The target is a bacterial AraC-type DNA-binding protein, possibly a single domain of it.

Target sequence: MDIEKELQKQLIEERDSSVFRLSYEREIDFYDMISRGDIESLTKLISDSSNSAASRKGVLSDNDLTNSKYHAIIMIALVSRFCIEAGMDVLVSYSLSDIYIRKIDKAKTVAEADAIAASAATDYCFRMHESIKKSVVSRHVVLAIEYIRSHIHENLTVENLAEALSLNSSYLSKLFKQEMGTTVSRYIRDQKISIACNMLRHLDDSSLNIANYLGFSSQSHFIQVFKKETGMTPEEYRRKHYHKSWIGGKEDPKPPIR

Starting nanobody, numbered sequentially rather than by an antibody scheme: QVQLVESGGGSVQPGGSLRLSCVVSGYTSGLWIMGWFRQVPGKGLEWVSGILLYSDSTYYADSVKGRFTISQDNAKNTVYLQMNSLKPEDTAMYYCAAFNFKAGSLSVYSYWGKGTQVTVSS

A model of the two together, with the target as the first chain:
């Protein structure tokens, strides 16, 4: 009928009401907390929340169950949108909201509809938490690998790598093993031996120069590690595999003796 | 009125196991999640684990993941926390809690047990 008249009537009724509408800021803070995957704040809200019943959203239906369903559906739609903006996969977020809204549609009591809405909010929050945690974990491992590659000539330890990345060394060790299936120390050693093998196949550098270039404490230590990892000494490896980096590569040149 | 009664606390050595139980009675309509919280004297309340009552979906704090398992037995109105590989830092008062939600006000209502003590010491 006349929306302007209905609006004016509604505004007057809310001004005169002893029950205040839920503030915009409180509503947005709720959705934002879920979209950040903030489990700590969610569990604090849950544990401290007995005092939050002083305000409510508007009445959307004269039927209590229908009114609860409308609020539950609106909440899920907004949570879904906030999670998409925070990086949740769009199809996953839409599919979750569809699933929960269909469950709300079938709810037979206010308590059931509210419980489904709360289950949805909980589910979104924990999925966001795991997604953000995995994203941070993956980035830390990528940065560690890039740092190792660019600093392979140094005497790298877990401690100085962790310091360079501003991470706890125990955290970095655990994370790297979980993601790479090997320890940081083992990974560094394997990378150094791989480079040494390439230098022995393609370059004329002495075993002493290779050991120094790769940051080994001594030539003897390099030879020991190399033999342990490859089954032969660096000199044996060169003799067996040497060829110059020559693009014409039809036959490997005979290795020099060094 | 919802009432929660915990049991199963006690003293164990590091590496040991305990199983906490929480029996729920009274009007339970609308409860959506139950969980365990713990508190070390002089420190804040820490969330440990939760279970969605509708779906059996389970959630854990990072500090207990892989060591603790939450479960429910609907026939007995009971939620369990199986605690394995216990460490001295797990020493705390453990509280069972259950929660209702109101979508129309974005409000949570909570019910708490009195707690059960868990002590892990050599």
């Amino acid at each position: 009928m006349d929306i302007e008249k209905e609006l004016q009537k509604q505004l007057i009724e809310e001004r005169d009401s002893s029950v205040f509408r839920l503030s915009y800021e409180r509503e947005i803070d709720f959705y934002d907390m879920i979209s950040r995957g903030d489990i700590e704040s969610l569990t604090k809200l849950i544990s401290d929340s007995s005092n939050s019943a002083a305000s409510r959203k508007g009445v959307l239906s004269d039927n209590d169950l229908t009114n609860s369903k409308y609020h539950a559906i609106i909440m899920i739609a907004l949570v879904s949108r906030f999670c998409i903006e925070a990086g949740m996969d769009v199809l996953v977020s839409y599919s979750l909201s569809d699933i929960y809204i269909r469950k709300i549609d079938k709810a037979k009591t206010v308590a059931e509809a509210d419980a489904i809405a709360a289950s949805a909010a909980t589910d979104y929050c924990f999925r966001m938490h795991e997604s953000i945690k995995k994203s941070v974990v993956s980035r830390h491992v990528v940065l560690a690998i890039e740092y190792i590659r660019s600093h392979i000539h140094e005497n790298l330890t877990v401690e100085n790598l962790a310091e360079a990345l501003s991470l706890n060394s125990s955290y970095l060790s655990k994370l790297f093993k979980q993601e790479m299936g090997t320890t940081v120390s083992r990974y560094i050693r394997d990378q150094k031996i791989s480079i040494a093998c390439n230098m022995l196949r393609h370059l004329d550098d002495s075993s002493l120069n290779i050991a120094n270039y790769l940051g080994f404490s001594s030539q003897s230590h390099f030879i020991q590690v190399f033999k342990k990892e490859t089954g032969m000494t660096p000199e044996e490896y060169r003799r067996k595999h040497y060829h110059k980096s020559w693009i014409g590569g039809k036959e490997d040149p005979k290795p020099p003796i060094r | 009125q919802v009432q929660l009664v915990e049991s199963g606390g006690g003293s164990v050595q590091p590496g040991g196991s305990l199983r906490l139980s929480c029996v729920v009675s009274g009007y339970t309509s609308g409860l959506w999640i139950m969980g365990w919280f713990r508190q070390v004297p002089g420190k804040g309340l820490e969330w440990v684990s939760g279970i969605l009552l509708y779906s059996d979906s389970t959630y854990y704090a990072d500090s207990v993941k892989g060591r603790f398992t939450i479960s429910q037995d609907n026939a007995k109105n009971t939620v369990y926390l199986q605690m394995n590989s216990l460490k001295p830092e797990d020493t705390a008062m453990y509280y069972c809690a259950a929660f209702n939600f109101k979508a129309g006000s974005l409000s949570v209502y909570s019910y708490w047990g009195k707690g059960t003590q868990v002590t892990v010491s050599s």

Every structure and binding change described here came from a model's prediction of the complex, not from measurement.

## Mutant 1: Ile33Met/Leu52Arg/Tyr109Gly

This mutant changed one residue in each CDR. Leu52 in CDR2 had packed against the target's Ser119 and Thr122. Ile33 in CDR1 only grazed target Thr122, and Tyr109 in CDR3 lay lightly against target Ser49 and Ala53.

The mutant was predicted to bind far worse, and the starting design remained the parent sequence. The model could not place it reliably, so its contacts were unknown. A long, charged arginine may have fitted poorly against the small side chains of the target helix, though either of the other mutations could have contributed.

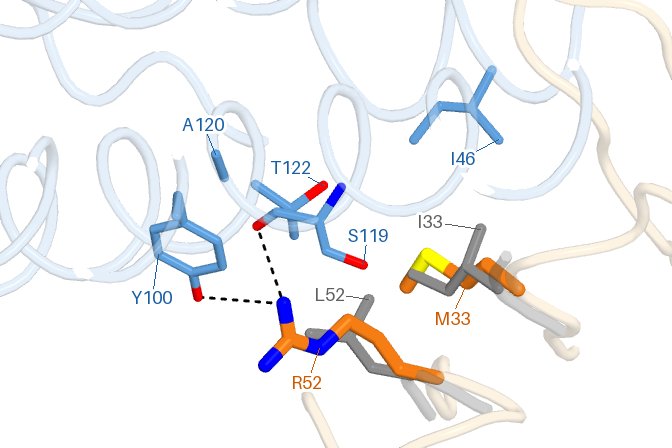
Leu52Arg and Ile33Met near target Ile46, Ser119 and Thr122, with old side chains in gray, new ones in orange and target residues in blue. In every panel, a dashed line is a polar contact in that particular model; the text goes by what most predictions agree on, which may be fewer bonds.

## Mutant 2: Phe101Val/Leu106Lys

Both mutations fell in CDR3. Phe101 had rested on the target's Phe30, Met75 and Ala118, while Leu106 touched target Leu22, Glu27, Phe30, Lys57 and Met75.

Predicted affinity fell sharply, and the pair was discarded. No dependable pose emerged. The original residues shared a hydrophobic patch around target Phe30 and Met75, and shrinking one while charging the other probably left that patch poorly covered.

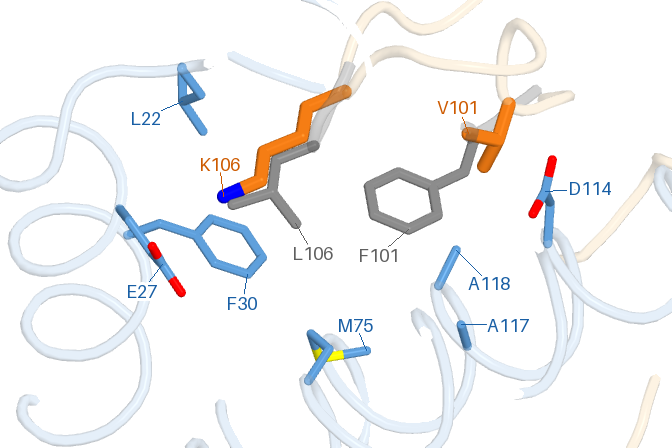
Leu106Lys and Phe101Val beside target Leu22, Glu27, Phe30, Met75 and Ala118.

## Mutant 3: Tyr109Trp/Ser110Asn

These CDR3 neighbors had made only light contact, Tyr109 with the target's Ser49 and Ala53, and Ser110 with target Ile46.

The calculation strongly disfavored the mutant, leaving the parent sequence unchanged. Its binding mode was uncertain, and the slight original contacts did not explain so large a loss. Both replacements were bulkier and may have crowded the end of the loop.

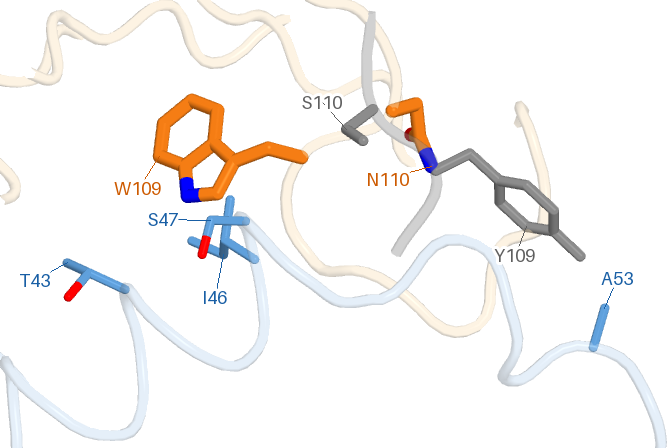
Tyr109Trp and Ser110Asn laid onto the parent's pose, near target Thr43, Ile46, Ser47 and Ala53.

## Mutant 4: Ser29Arg/Gly104Pro

Ser29 in CDR1 had just brushed the target's Ala111. Gly104 in CDR3 formed a backbone-to-backbone hydrogen bond with target Lys57.

This mutant was expected to be a weaker binder and was not kept. Arg29 reached target Thr109. Pro104 packed on target Lys57 and His71 but lost the hydrogen bond, and the binder's Ala103 bonded to Lys57 instead while leaving His71. Binder Val108 gained target Leu45, but Trp47 and Tyr59 lost their respective contacts with target Ile39 and Thr122. Proline has a constrained backbone and no amide hydrogen, so it may have reshaped the loop and shifted the whole binder.

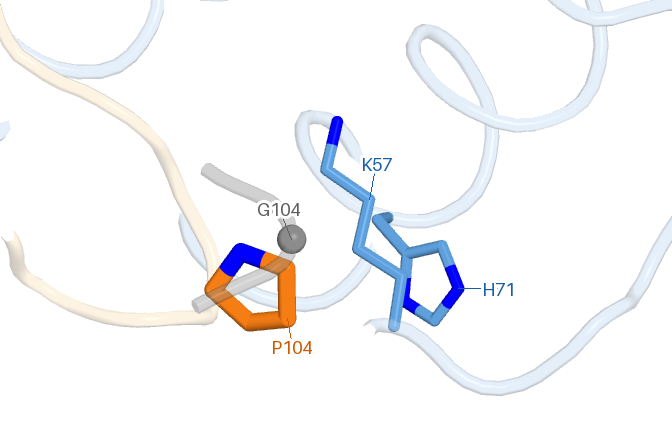
Gly104Pro next to target Lys57 and His71.

## Mutant 5: Leu52Lys/Phe99Tyr

Leu52 had covered the target's Ser119 and Thr122, and Phe99 in CDR3 had packed on target Ile46.

The pair was predicted to impair binding severely and was dropped. The model found no trustworthy arrangement for the complex. As in mutant 1, a long cation at position 52 was a plausible cause, but so was a tyrosine hydroxyl introduced near the nonpolar target Ile46.

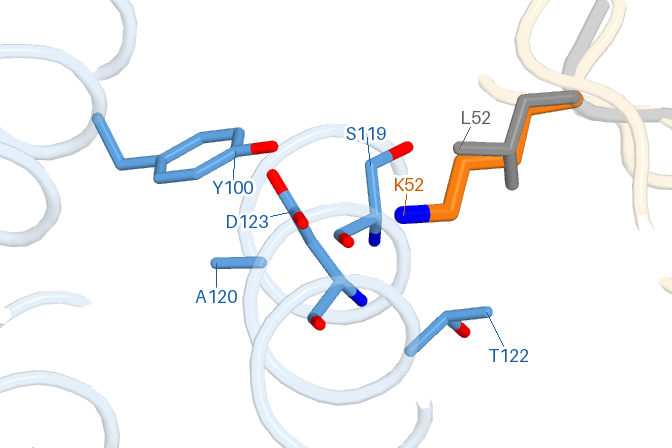
Leu52Lys laid onto the parent's pose, near target Ser119, Thr122 and Asp123.

## Mutant 6: Ala103Gly/Gly104Arg/Val108Leu

In CDR3, Ala103 had packed on the target's His71 and Ala72 and made a backbone hydrogen bond to target Asp114. Gly104 bonded to the backbone of target Lys57. Val108 touched target Ile46 and Ser49, with a backbone hydrogen bond to the serine.

Binding was predicted to be much worse, so the parent sequence stood. Without a credible pose, the mutations could not be separated. Removing the alanine methyl and enlarging the other side chains may have upset a closely fitted loop.

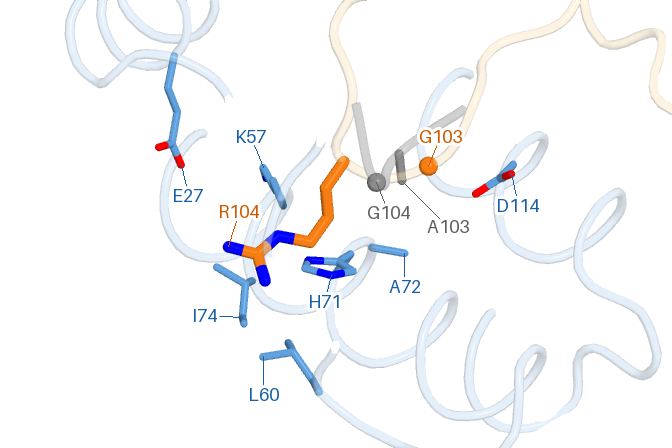
Gly104Arg and Ala103Gly laid onto the parent's pose, among target Glu27, Lys57, His71, Ala72 and Asp114.

## Mutant 7: Ser105Asp/Leu106Val

Ser105 in CDR3 had lain against the target's Arg56, and Leu106 had spanned target Leu22, Glu27, Phe30, Lys57 and Met75.

Predicted affinity fell, and neither mutation was retained. Asp105 did not pair with target Arg56, instead packing on target Ser55 and making a backbone hydrogen bond to target Arg26. Val106 kept only target Phe30. The binder also lost the contacts of Gly104 with target Lys57, Ala103 with target His71 and Tyr59 with target Thr122. Valine was probably too short to fill the leucine's site, although the aspartate may also have displaced the loop.

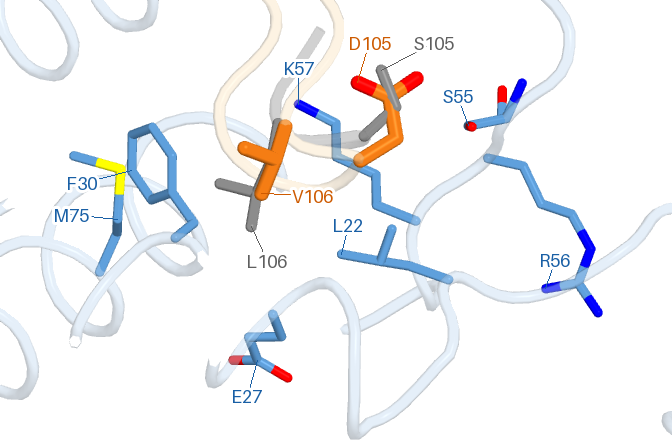
Leu106Val and Ser105Asp near target Leu22, Phe30, Ser55, Arg56 and Met75.

## Mutant 8: Trp32Leu/Leu52Asn/Tyr59Thr

Trp32 in CDR1 had packed on the target's Ile46, Ala115, Ala118 and Ser119 and hydrogen-bonded to target Thr122. In CDR2, Leu52 touched target Ser119 and Thr122, and Tyr59 touched target Thr122 and Phe126.

The mutant was expected to be a far weaker binder and was set aside. It could not be docked with confidence. All the altered residues had faced the same target helix, and losing both aromatic side chains likely removed much of the packing there.

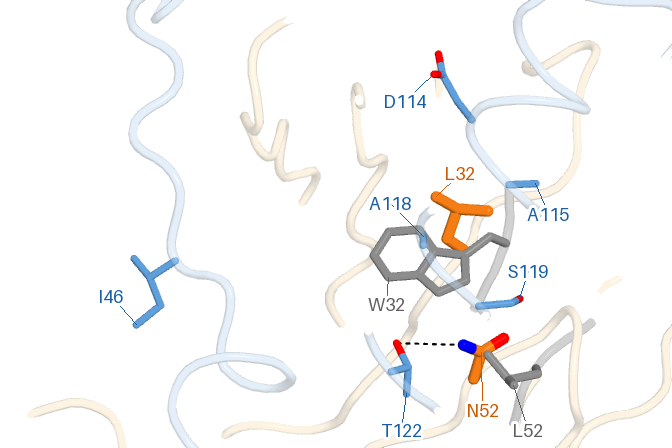
Trp32Leu and Leu52Asn facing target Ile46, Ala115, Ala118, Ser119 and Thr122.

## Mutant 9: Ser29Pro/Leu52Asp

Ser29 had sat at the rim of the interface near the target's Ala111, while Leu52 packed on target Ser119 and Thr122.

The calculation strongly favored this mutant, which became the parent sequence. Asp52 kept the packing on target Ser119 and added a hydrogen bond to it. It no longer packed on target Thr122, and the binder's Trp32 came away from Ser119. Pro29 still only grazed target Ala111.

A short carboxylate probably suited the serine hydroxyl better than leucine had, and proline may have stiffened CDR1. Neither was tested alone. The similarly sized Asn52 had fared badly in mutant 8, but alongside the loss of two aromatic residues.

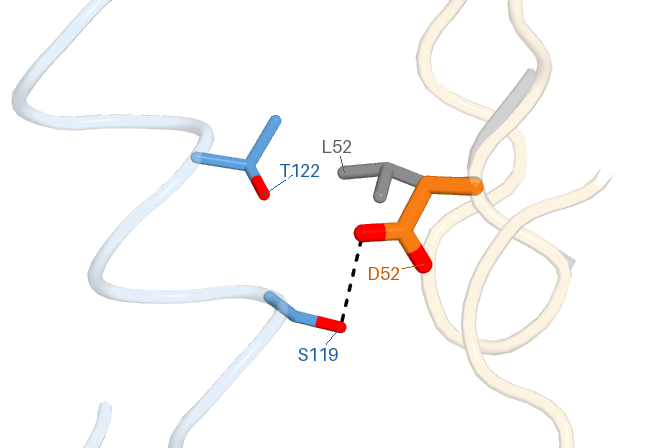
Leu52Asp beside target Ser119 and Thr122.

## Mutant 10: Ala103Gly/Gly104Arg

Two mutations from mutant 6 were tried on the new parent sequence. Ala103 had contacted the target's His71, Ala72 and Asp114, and Gly104 had bonded to the backbone of target Lys57.

The mutant was predicted to bind far worse and was rejected. Arg104 formed a salt bridge with target Glu27 and packed on target Ile74 and Met75, but the Lys57 bond was gone. Gly103 lost its bond to target Asp114 and retained only faint contacts. Binder Val108 gained target Leu45, whereas Trp32 left target Ile46 and Ala115, and Phe37 left target Ser47. The new salt bridge apparently could not repay the lost anchoring, and the pair was damaging even without Val108Leu.

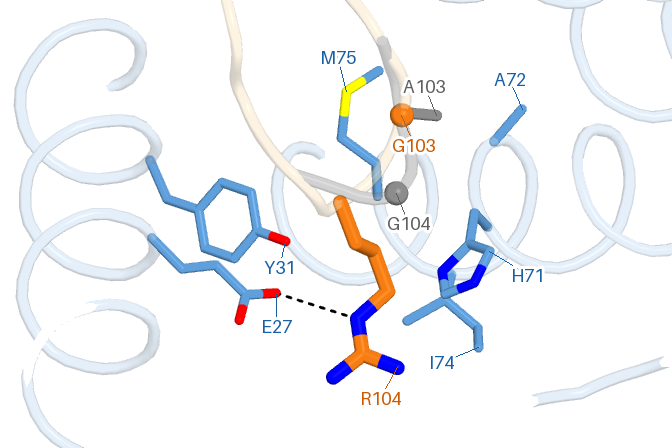
Gly104Arg and Ala103Gly near target Glu27, His71, Ile74 and Met75, with the parent laid onto the mutant's pose.

## Mutant 11: Pro29Glu/Gly30Leu/Ser105Ile

In CDR1, Pro29 had skimmed the target's Ala111, and Gly30 had skimmed target Ala111 and Ala115. Ser105 was now only loosely in touch with target Leu22, Ser55 and Arg56.

Predicted affinity dropped steeply, and the parent sequence was retained. Glu29 made no consistent contact, Leu30 packed on target Ala111, and Ile105 packed on target Arg56. The binder's Ala103 lost target His71. These modest changes did not account for the size of the loss. Replacing both proline and glycine may have altered the preferred shape of CDR1.

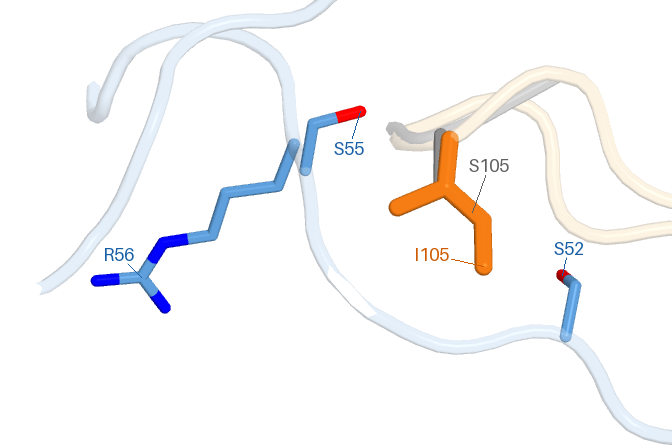
Ser105Ile near target Ser52, Ser55 and Arg56.

## Mutant 12: Asp52Glu/Phe99Tyr/Phe101Tyr

Asp52 had hydrogen-bonded to the target's Ser119. Phe99 packed on target Ile46, and Phe101 on target Phe30, Met75, Ala117 and Ala118.

Though chemically conservative, the mutations were predicted to impair binding greatly and were not carried forward. No reliable complex was obtained. The tyrosines may have buried hydroxyl groups without partners, and glutamate may have been too long for the serine. Phe99Tyr had also appeared in mutant 5, but was never isolated.

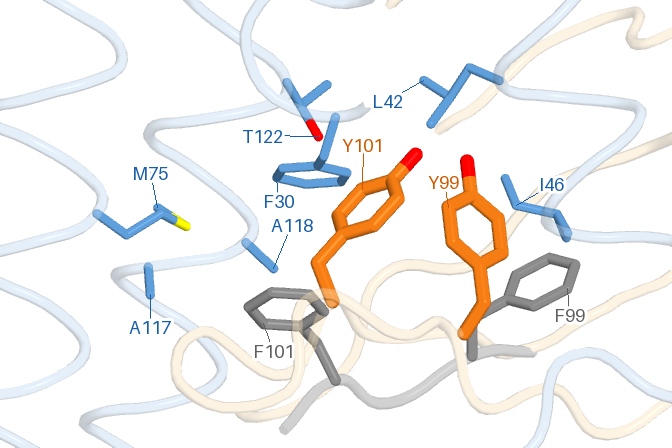
Phe101Tyr and Phe99Tyr among target Phe30, Ile46, Met75, Ala117 and Ala118.

## Mutant 13: Trp32Tyr/Ser110Ala

Trp32 had packed on the target's Ile46, Ala115 and Ala118 and hydrogen-bonded to target Thr122. Ser110 made marginal contact with target Ile46.

The calculation disfavored the mutant, and the parent sequence stayed in place. Tyr32 kept both target alanines but lost Ile46 and the Thr122 bond, and binder Phe37 separated from target Ser47. Ala110 grazed target Ile46 much as serine had. The smaller ring at position 32 was the likelier cause, since it no longer bridged the two target helices.

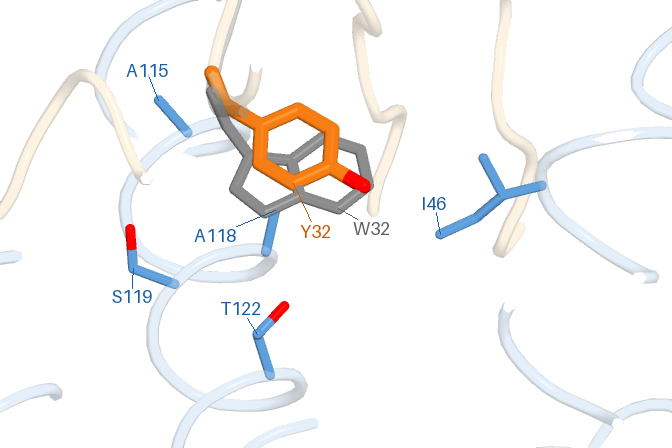
Trp32Tyr near target Ile46, Ala115, Ala118 and Thr122.

## Mutant 14: Phe99Val/Gly104Asp/Tyr109Phe

Within CDR3, Phe99 had packed on the target's Ile46 and Gly104 had bonded to the backbone of target Lys57. Tyr109 had no persistent target contact in this parent.

The mutant was predicted to bind better and became the parent sequence. Asp104 preserved the backbone bond, formed a salt bridge with target Arg56 and packed on target His71. Val99 still touched target Ile46, and Phe109 packed on target Asn51. Elsewhere, binder Ile33 gained target Ala118, Phe37 gained target Ile46, and Tyr54 hydrogen-bonded to target Glu112, while Trp32 lost its packing on target Ile46, Ala115 and Ala118.

Unlike proline and arginine at position 104, aspartate added a contact without giving up the backbone bond. That plausibly helped, although the smaller Val99 may also have let the binder settle differently.

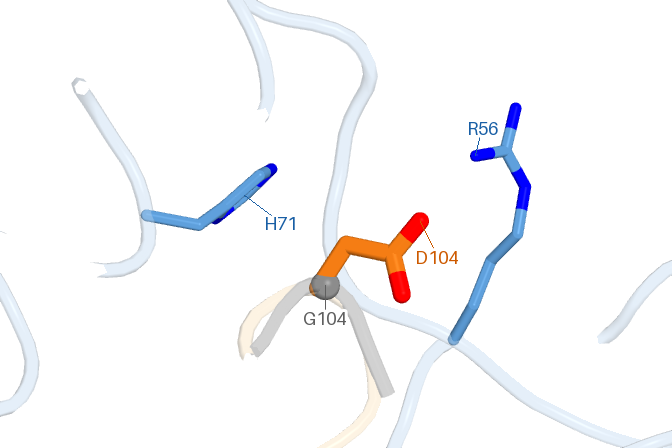
Gly104Asp beside target Arg56 and His71.

## The resulting design

Mutant 14 was the best design overall, carrying Ser29Pro/Leu52Asp/Phe99Val/Gly104Asp/Tyr109Phe. It was predicted to bind far better than the starting nanobody, and its interface was modelled with confidence.

Final sequence: QVQLVESGGGSVQPGGSLRLSCVVSGYTPGLWIMGWFRQVPGKGLEWVSGIDLYSDSTYYADSVKGRFTISQDNAKNTVYLQMNSLKPEDTAMYYCAAVNFKADSLSVFSYWGKGTQVTVSS

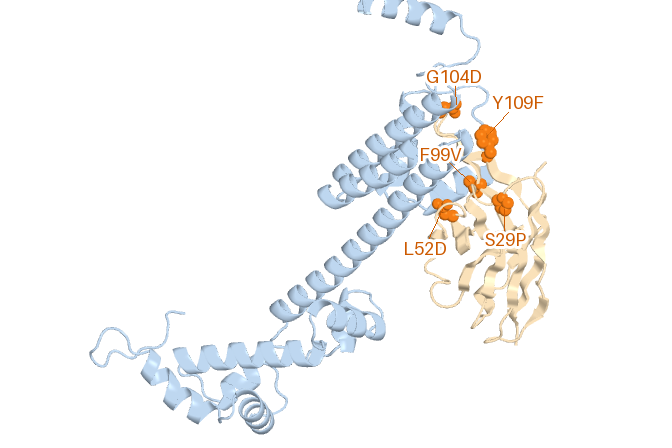
The whole final complex, with the target in pale blue, the binder in pale orange and side chains that differ from the start as orange spheres.

## What the predictions favored against this target

The predictions favored hydrophobic coverage of the target's Phe30 and Met75 by the binder's Phe101 and Leu106. Next to these, Ala103 fitted against target His71 and Ala72 and bonded through its backbone to target Asp114, which also formed a salt bridge with binder Lys102. Position 104 did best as an aspartate that paired with target Arg56 while keeping the backbone bond to target Lys57.

Along the target helix from Glu112 to Phe126, the favored design placed a short hydrogen-bond acceptor, Asp52, at target Ser119, with binder Tyr54 at target Glu112 and binder Tyr59 on target Thr122 and Phe126. Target Ile46 was covered by the binder's nonpolar Phe37, Val99, Val108 and Trp112, with Ser110 bonding to its backbone. Framework Trp47 lay on target Ile39, Thr43 and Phe126. Binder Pro29, Gly30 and Trp32 were best left in place, although the tryptophan's packing did not persist in the final model.

Disfavored mutants carried long side chains at binder position 52, tyrosine at 99 or 101, smaller residues at 32, 101 or 103, valine or lysine at 106, or proline or arginine at 104. Every mutant combined several mutations, so these were patterns in the predictions rather than isolated effects.